# Side-chain swaps in a minibinder for the zinc uptake regulation protein

The target is the bacterial zinc uptake regulation protein.

Target sequence: MAIKGSYRTKHKEKLQEYLESTKGSHFSASDIYDHFKAIGHPMGKTTVYRQLEDLVSSGEVKKFIIDENTSACYEYAGSLCSHSDCIHMKCEKCNRLFHLECSDVLELEKHILAHHNFRINRTRTVLYGLCSDCDGEKE

Starting binder sequence: NNVDYFIYKYFYEFYEFFKKLRGYSEEAREDKFYKYFDKFRDDFDDDEEADEAAEKMLKLVKKLLNA

The two are predicted to dock like this:
């Protein structure tokens, strides 16, 4: 029974859910603090700031400082990887390039290596298709 | 305890640091405080103890600078 791992896993899951709920809007450290307090899982401010710095370092969150006299604003990037190290998706209509990183893709890569003896070159792998803006477009 | 010792040992440093933040918004001062506090995170064995120490220090330096 791994009680220690369970606590940290739930904490991380709730933070991921919050980040996705922002839908690209800006948020502050105080917004995260207030959210966790409101859902009954308070997270101390040093922990909030530490988590944010980790997320900025990983590229999952972008940090903005409009001027030195105001607090930092943050934005969920919608990607879990840097531009150079992730599989990309390209919209065939608008040509926008998106980053794709999730655990399911990682598991697919492991499966292909283990069972098909093939190592995917992530930087040269692109999934072509239509983004949501273009998929529903009337023409 | 470890929180009280930390306050006693480092109060002057935090006071001088926070004093240099005059002119920033309250939110910006708080951001800069927690970034500075991260340097001392390894002094604590768990997150709850670190959170307590940070909150206590911030409250104390704010009180003395704004009183």
């Amino acid at each position: 029974m791994a009680i220690k791992g369970s606590y940290r896993t739930k904490h991380k899951e709730k933070l991921q859910e919050y980040l996705e709920s922002t839908k690209g809007s800006h948020f502050s450290a105080s917004d995260i603090y207030d959210h966790f307090k409101a859902i009954g899982h308070p997270m101390g401010k040093t922990t909030v700031y530490r988590q944010l710095e980790d997320l900025v370092s990983s590229g999952e969150v972008k940090k903005f400082i409009i001027d030195e006299n105001t607090s930092a604003c943050y934005e969920y990037a919608g990607s879990l990887c840097s531009h150079s190290d992730c599989i990309h998706m390209k919209c065939e209509k608008c040509n926008r390039l998106f980053h794709l990183e999730c655990s399911d893709v990682l598991e697919l890569e492991k499966h292909i290596l283990a069972h098909h003896n093939f190592r995917i070159n992530r930087t040269r792998t692109v999934l072509y298709g239509l983004c949501s803006d273009c998929d529903g477009e009337k023409e | 305890n470890n929180v009280d010792y930390f306050i006693y040992k480092y109060f002057y440093e935090f006071y001088e640091f926070f004093k240099k933040l005059r002119g920033y918004s309250e939110e910006a001062r708080e951001d800069k405080f927690y970034k500075y506090f991260d340097k001392f995170r390894d002094d604590f064995d768990d997150d709850e103890e670190a959170d307590e120490a940070a909150e206590k220090m911030l409250k104390l330096v704010k009180k003395l600078l704004n009183a």

All structures and binding outcomes here come from a prediction model, not from experiments.

## Arg41Leu + Ala50His

What does Arg41Leu + Ala50His do to the starting binder?

Predicted binding is reduced, so the start remains the baseline. Arg41 in helix 2 grazes target Thr46 and Arg50, while Ala50 in helix 3 just reaches target Thr46. The candidate cannot be placed reliably, leaving the cause unclear.

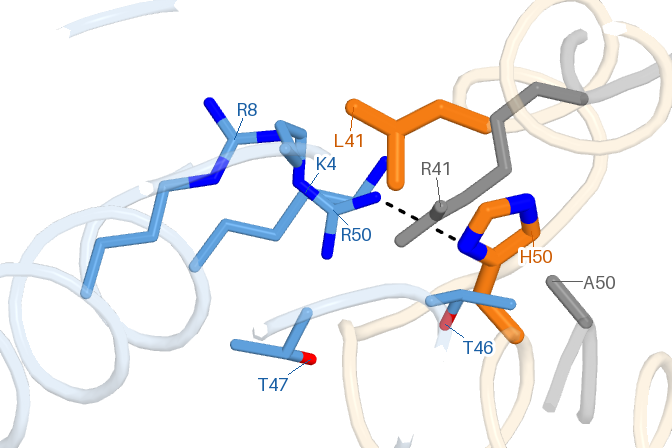
Arg41Leu + Ala50His near target Thr46, Thr47 and Arg50, with old side chains gray, new ones orange and target residues blue. In every panel, a dashed line is a polar contact in that particular model; the text follows the consensus of the predictions, so the two can differ.

## Ala28Val + Asp38Leu

How does helix 2 take the hydrophobic pair Ala28Val + Asp38Leu?

The modelled interaction gets stronger, and both swaps enter the baseline. Val28, like alanine, rests against target Asn69 and Thr70. Leu38 trades a salt bridge with target Arg50 for packing against target Tyr49, Arg50 and Glu53. Their ring and carbon stems may suit a nonpolar partner, though neither swap is tested alone.

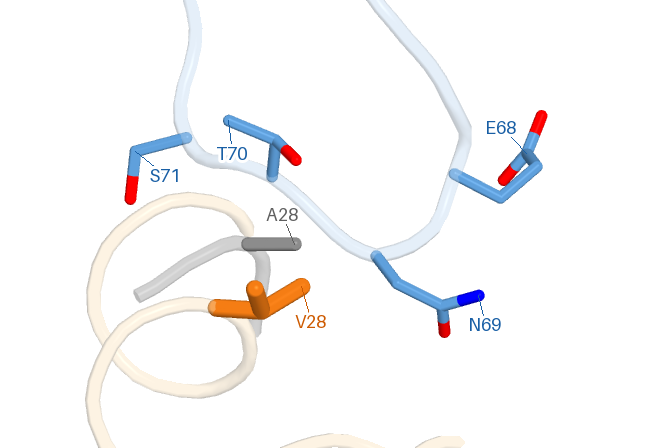
Ala28Val beside target Asn69 and Thr70.

## Glu30Arg + Asp51Asn

What follows when Glu30Arg + Asp51Asn replaces two acids?

Computed binding goes down sharply, and the baseline stands. Glu30 pairs with target Lys45, and Asp51 in helix 3 hydrogen-bonds to the backbones and side chains of target Thr46 and Thr47. Both sites plausibly prefer negative charge, but the candidate yields no trustworthy structure to check.

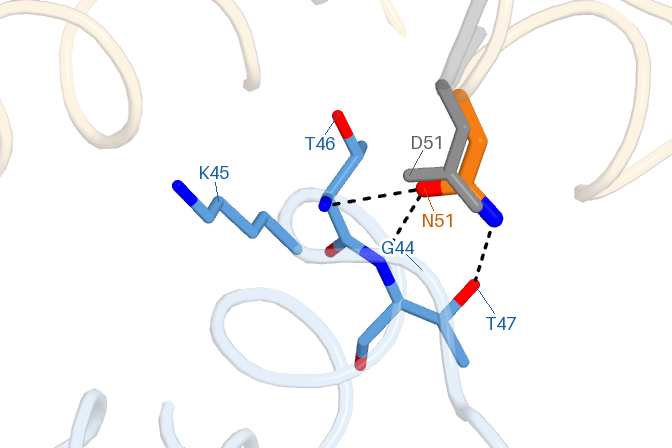
Asp51Asn beside target Gly44, Thr46 and Thr47.

## Val28Ile + Arg41Trp

How does the added bulk of Val28Ile + Arg41Trp play out?

The modelled interaction gets much weaker, and neither swap is kept. In the baseline, Val28 meets target loop residues Asn69 and Thr70, and Arg41 lies against target Arg50 despite their like charges. Crowding could outweigh any relief from repulsion, but the candidate's placement is too uncertain to tell.

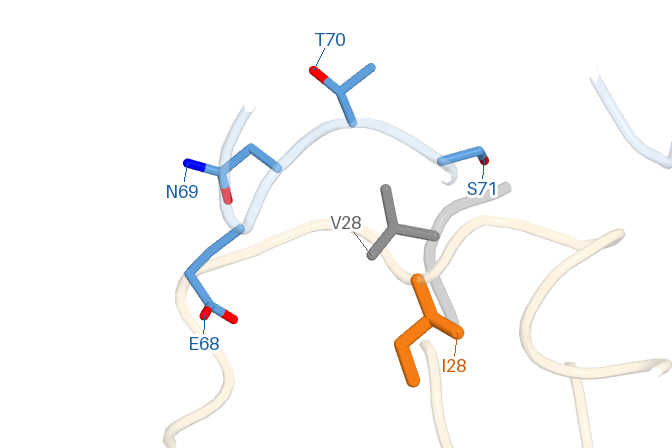
Val28Ile, overlaid on the baseline's pose, near target Asn69 and Thr70.

## Glu30Lys + Glu48Arg

Where do the charge reversals Glu30Lys + Glu48Arg lead?

They reduce predicted binding, so the baseline holds. Lys30 puts a positive charge beside target Lys45, where glutamate forms a salt bridge, which suggests repulsion. In helix 3, Glu48 has no lasting target contact, and Arg48 only brushes target Tyr7.

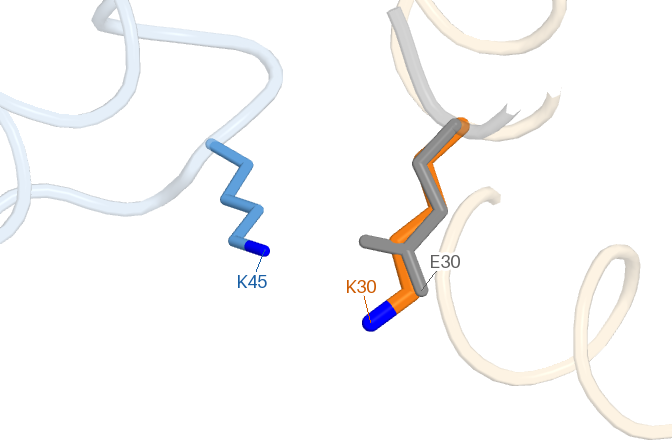
Glu30Lys next to target Lys45.

## Glu27Lys + Leu38Asp

What happens with Glu27Lys + Leu38Asp, which restores a starting aspartate?

Computed binding goes down, and the pair is dropped. Lys27 in helix 2 loses glutamate's hydrogen bond to target Ser71. Asp38 gives up leucine's packing and only skims target Arg50, without recovering the original salt bridge. Either loss could be responsible.

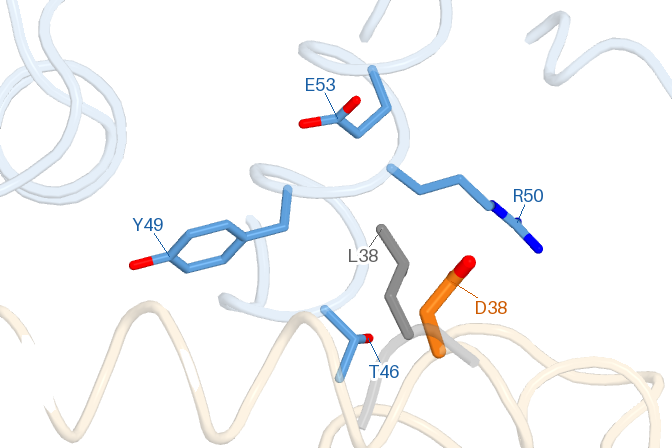
Leu38Asp facing target Tyr49, Arg50 and Glu53.

## Tyr24Leu + Asp47Glu + Ala54Ser

How does Tyr24Leu + Asp47Glu + Ala54Ser, spanning a loop and helix 3, compare?

Predicted binding is improved, making this the baseline. Loop residue 24 exchanges a hydrogen bond with target Glu68 for packing against target Asn69. The longer Glu47 keeps a salt bridge to target Arg50 and adds one to target Arg8, while Ser54's hydroxyl bonds to target Thr46. These polar gains may outweigh the losses, which include Glu27's bond to target Ser71.

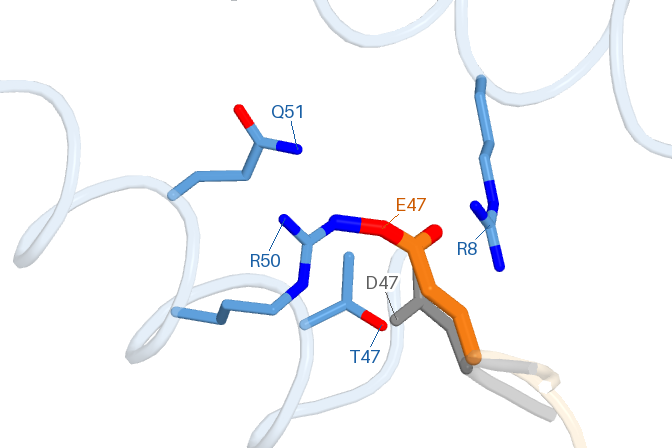
Asp47Glu with target Arg8, Thr47 and Arg50.

## Val28Ile + Glu55Arg

What comes of isoleucine in a different pairing, Val28Ile + Glu55Arg?

A weaker modelled interaction results, and the baseline stays. Ile28 holds target Asn69 but loses target Thr70, while Arg55 lacks glutamate's faint contact with target Lys45. Binder Asp31 also loses its bond to the target Ala72 backbone. Both isoleucine candidates hint that valine fits this loop better, though neither isolates the swap.

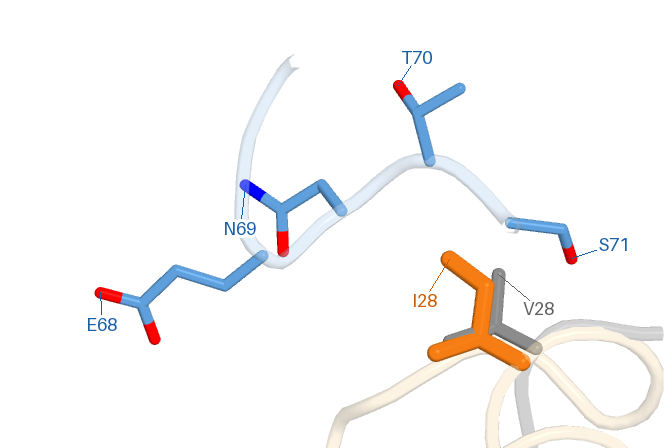
Val28Ile against target Asn69, Thr70 and Ser71.

## Glu47Ser + Ser54Asp

Does moving an acid along helix 3 with Glu47Ser + Ser54Asp matter?

Yes: predicted binding is greatly reduced, and the candidate is set aside. Ser47 touches target Tyr7 but cannot replace the salt bridges to target Arg8 and Arg50. Asp54 gains contact with target Thr46, including a backbone hydrogen bond. The lost bridges, or the cost of partly burying a charge, may outweigh that gain.

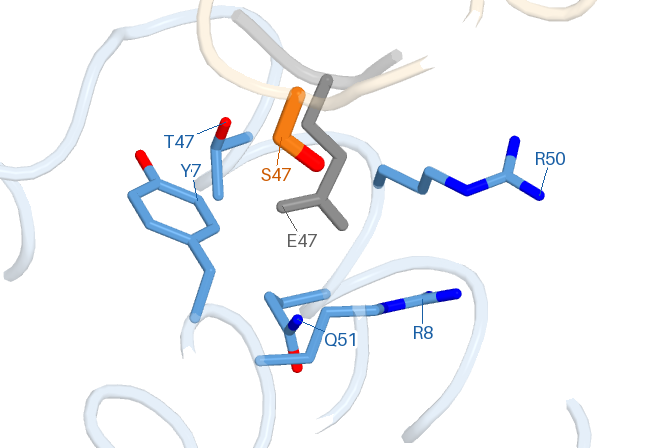
Glu47Ser among target Tyr7, Arg8 and Arg50.

## Glu30Asp + Ala50Glu + Ser54Arg

What is the effect of Glu30Asp + Ala50Glu + Ser54Arg?

Computed binding falls steeply, leaving the baseline in place. The swaps shorten the acid paired with target Lys45 and put large charged groups at two small positions beside target Thr46, removing Ser54's hydroxyl. Crowding is plausible, but no dependable pose emerges to show it.

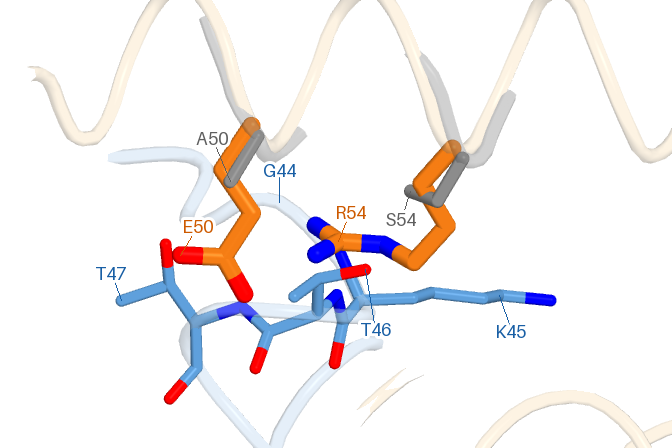
Ser54Arg + Ala50Glu, overlaid on the baseline's pose, near target Lys45, Thr46 and Thr47.

## Phe18Tyr + Arg41Tyr

How do the two tyrosines of Phe18Tyr + Arg41Tyr fare?

Computed binding goes up, and both join the baseline. Tyr41 gives up arginine's salt bridge to target Glu53 but lies across target Thr46, Thr47 and Arg50, hydrogen-bonding to that Thr47. Binder Asp42 now pairs with target Arg50. Position 18 in helix 1 has no steady target contact either way, so Tyr41 seems the likelier contributor.

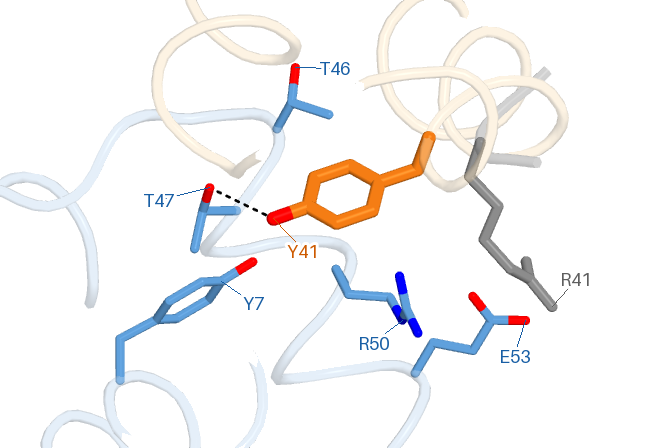
Arg41Tyr beside target Thr46, Thr47 and Arg50.

## Glu30Leu + Glu47Tyr

What if Glu30Leu + Glu47Tyr removes two negative charges?

The modelled interaction gets weaker, so both glutamates stay. Leu30 loses an already faint contact with target Lys45. In this baseline Glu47 hydrogen-bonds to target His11; Tyr47 lacks that bond, though it touches target Tyr7, Arg8 and Thr47. Binder Tyr41's hydrogen bond and Asp42's salt bridge also vanish, suggesting a disturbed polar network.

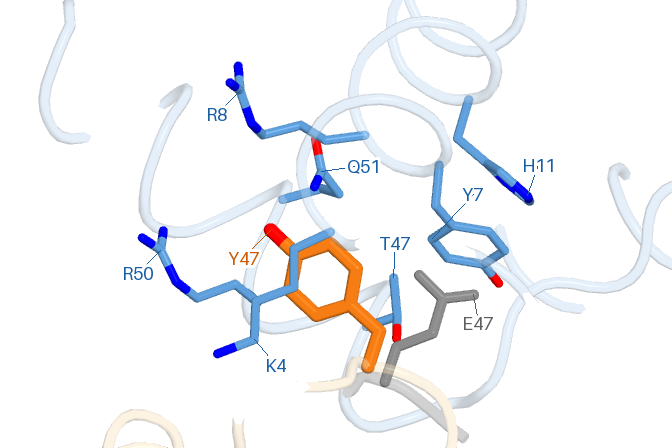
Glu47Tyr among target Tyr7, Arg8, His11 and Thr47.

## Asp31Glu + Lys35Leu

What does Asp31Glu + Lys35Leu do on helix 2?

It improves predicted binding and becomes the baseline. Glu31 loses aspartate's hydrogen bond to target Tyr49 but reaches the target Ala72 backbone. Leu35 packs against target Tyr49 and Glu53 and removes a positive charge near target Lys63, probably easing repulsion. Binder Ser25 also gains hydrogen bonds to target Asn69.

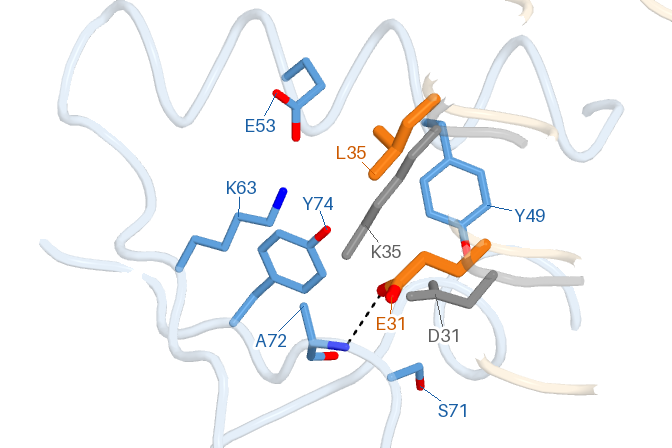
Asp31Glu + Lys35Leu with target Tyr49, Glu53, Lys63 and Ala72.

## Glu31Phe + Glu55Pro

How does the binder respond to Glu31Phe + Glu55Pro?

Its modelled interaction becomes far weaker, and the swaps are discarded. Phe31 still meets target Tyr49 and Ser71, but its ring cannot hydrogen-bond to target Ala72. Pro55 loses a marginal contact with target Lys45 and, lacking a backbone amide hydrogen, may destabilize helix 3.

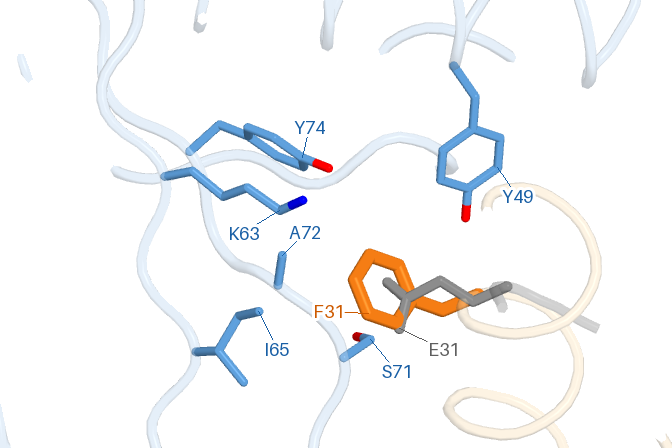
Glu31Phe near target Tyr49, Ser71 and Ala72.

## Tyr41Thr + Glu47Met

Where does Tyr41Thr + Glu47Met leave the design?

Predicted binding is essentially unchanged, and the baseline is retained. Thr41 replaces tyrosine's contacts with a hydrogen bond to target Arg50. Met47 loses the bond to target His11 but covers target Thr46 and Thr47, perhaps compensating for the missing ring.

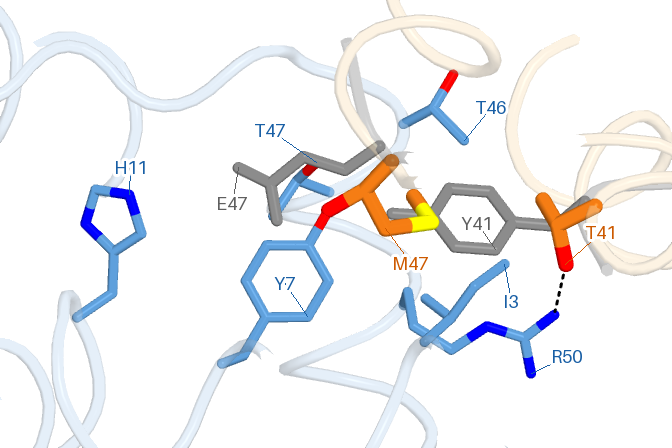
Tyr41Thr + Glu47Met around target His11, Thr46, Thr47 and Arg50.

## Leu35Tyr + Leu38Phe

What happens when Leu35Tyr + Leu38Phe turns two leucines aromatic?

Computed binding drops a long way, so the leucines remain. Tyr35 preserves the packing and adds a hydrogen bond to target Tyr74. Phe38, however, loses target Tyr49 and only grazes target Thr46, Arg50 and Glu53. Its rigid ring probably fits this patch less well than leucine does.

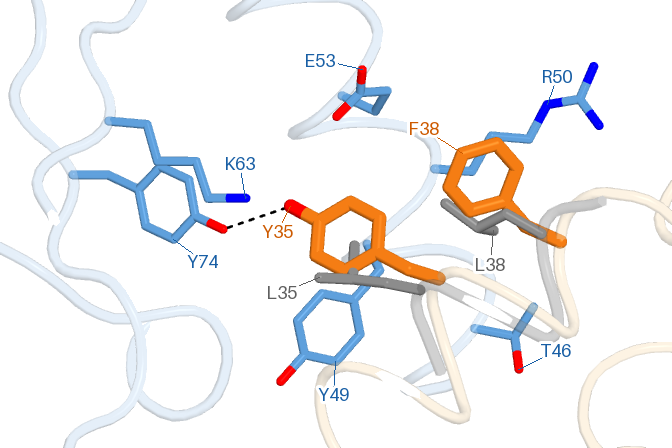
Leu35Tyr + Leu38Phe facing target Tyr49, Arg50, Glu53 and Tyr74.

## The resulting design

The best design carries Phe18Tyr + Tyr24Leu + Ala28Val + Asp31Glu + Lys35Leu + Asp38Leu + Arg41Tyr + Asp47Glu + Ala54Ser. Its interface is confidently modelled, and predicted binding is greatly improved over the start.

Final binder sequence: NNVDYFIYKYFYEFYEFYKKLRGLSEEVREEKFYLYFLKFYDDFDDEEEADEASEKMLKLVKKLLNA

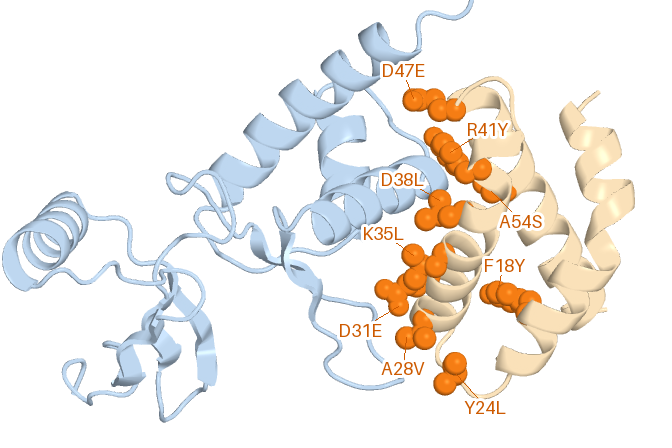
The final complex, with the target pale blue, the binder pale orange and side chains that differ from the start as orange spheres.

## What this target wants

Because the swaps come in groups, preferences at single positions are inferences. On binder helix 2, the predictions favor moderate aliphatic side chains: Val28 against target Asn69 and Thr70, and Leu35 and Leu38 against target Tyr49 and Glu53. Binder Tyr34, Phe37 and Tyr41 cover target Thr46, although Thr41 paired with Met47 does about as well.

Around that packing, the predictions favor polar partners. Binder Ser25, Glu27 and Glu31 hydrogen-bond to the target loop from Asn69 to Ala72, and binder Asp42 pairs with target Arg50. On helix 3, Glu47, Asp51 and Ser54 bond to target His11, Thr47 and Thr46, respectively.

The predictions disfavor candidates with positive charge at binder position 27 or 30, isoleucine at 28, phenylalanine at 31 or 38, aspartate at 38, leucine or tryptophan at 41, serine or tyrosine at 47, asparagine at 51, a charge at 54, or proline at 55.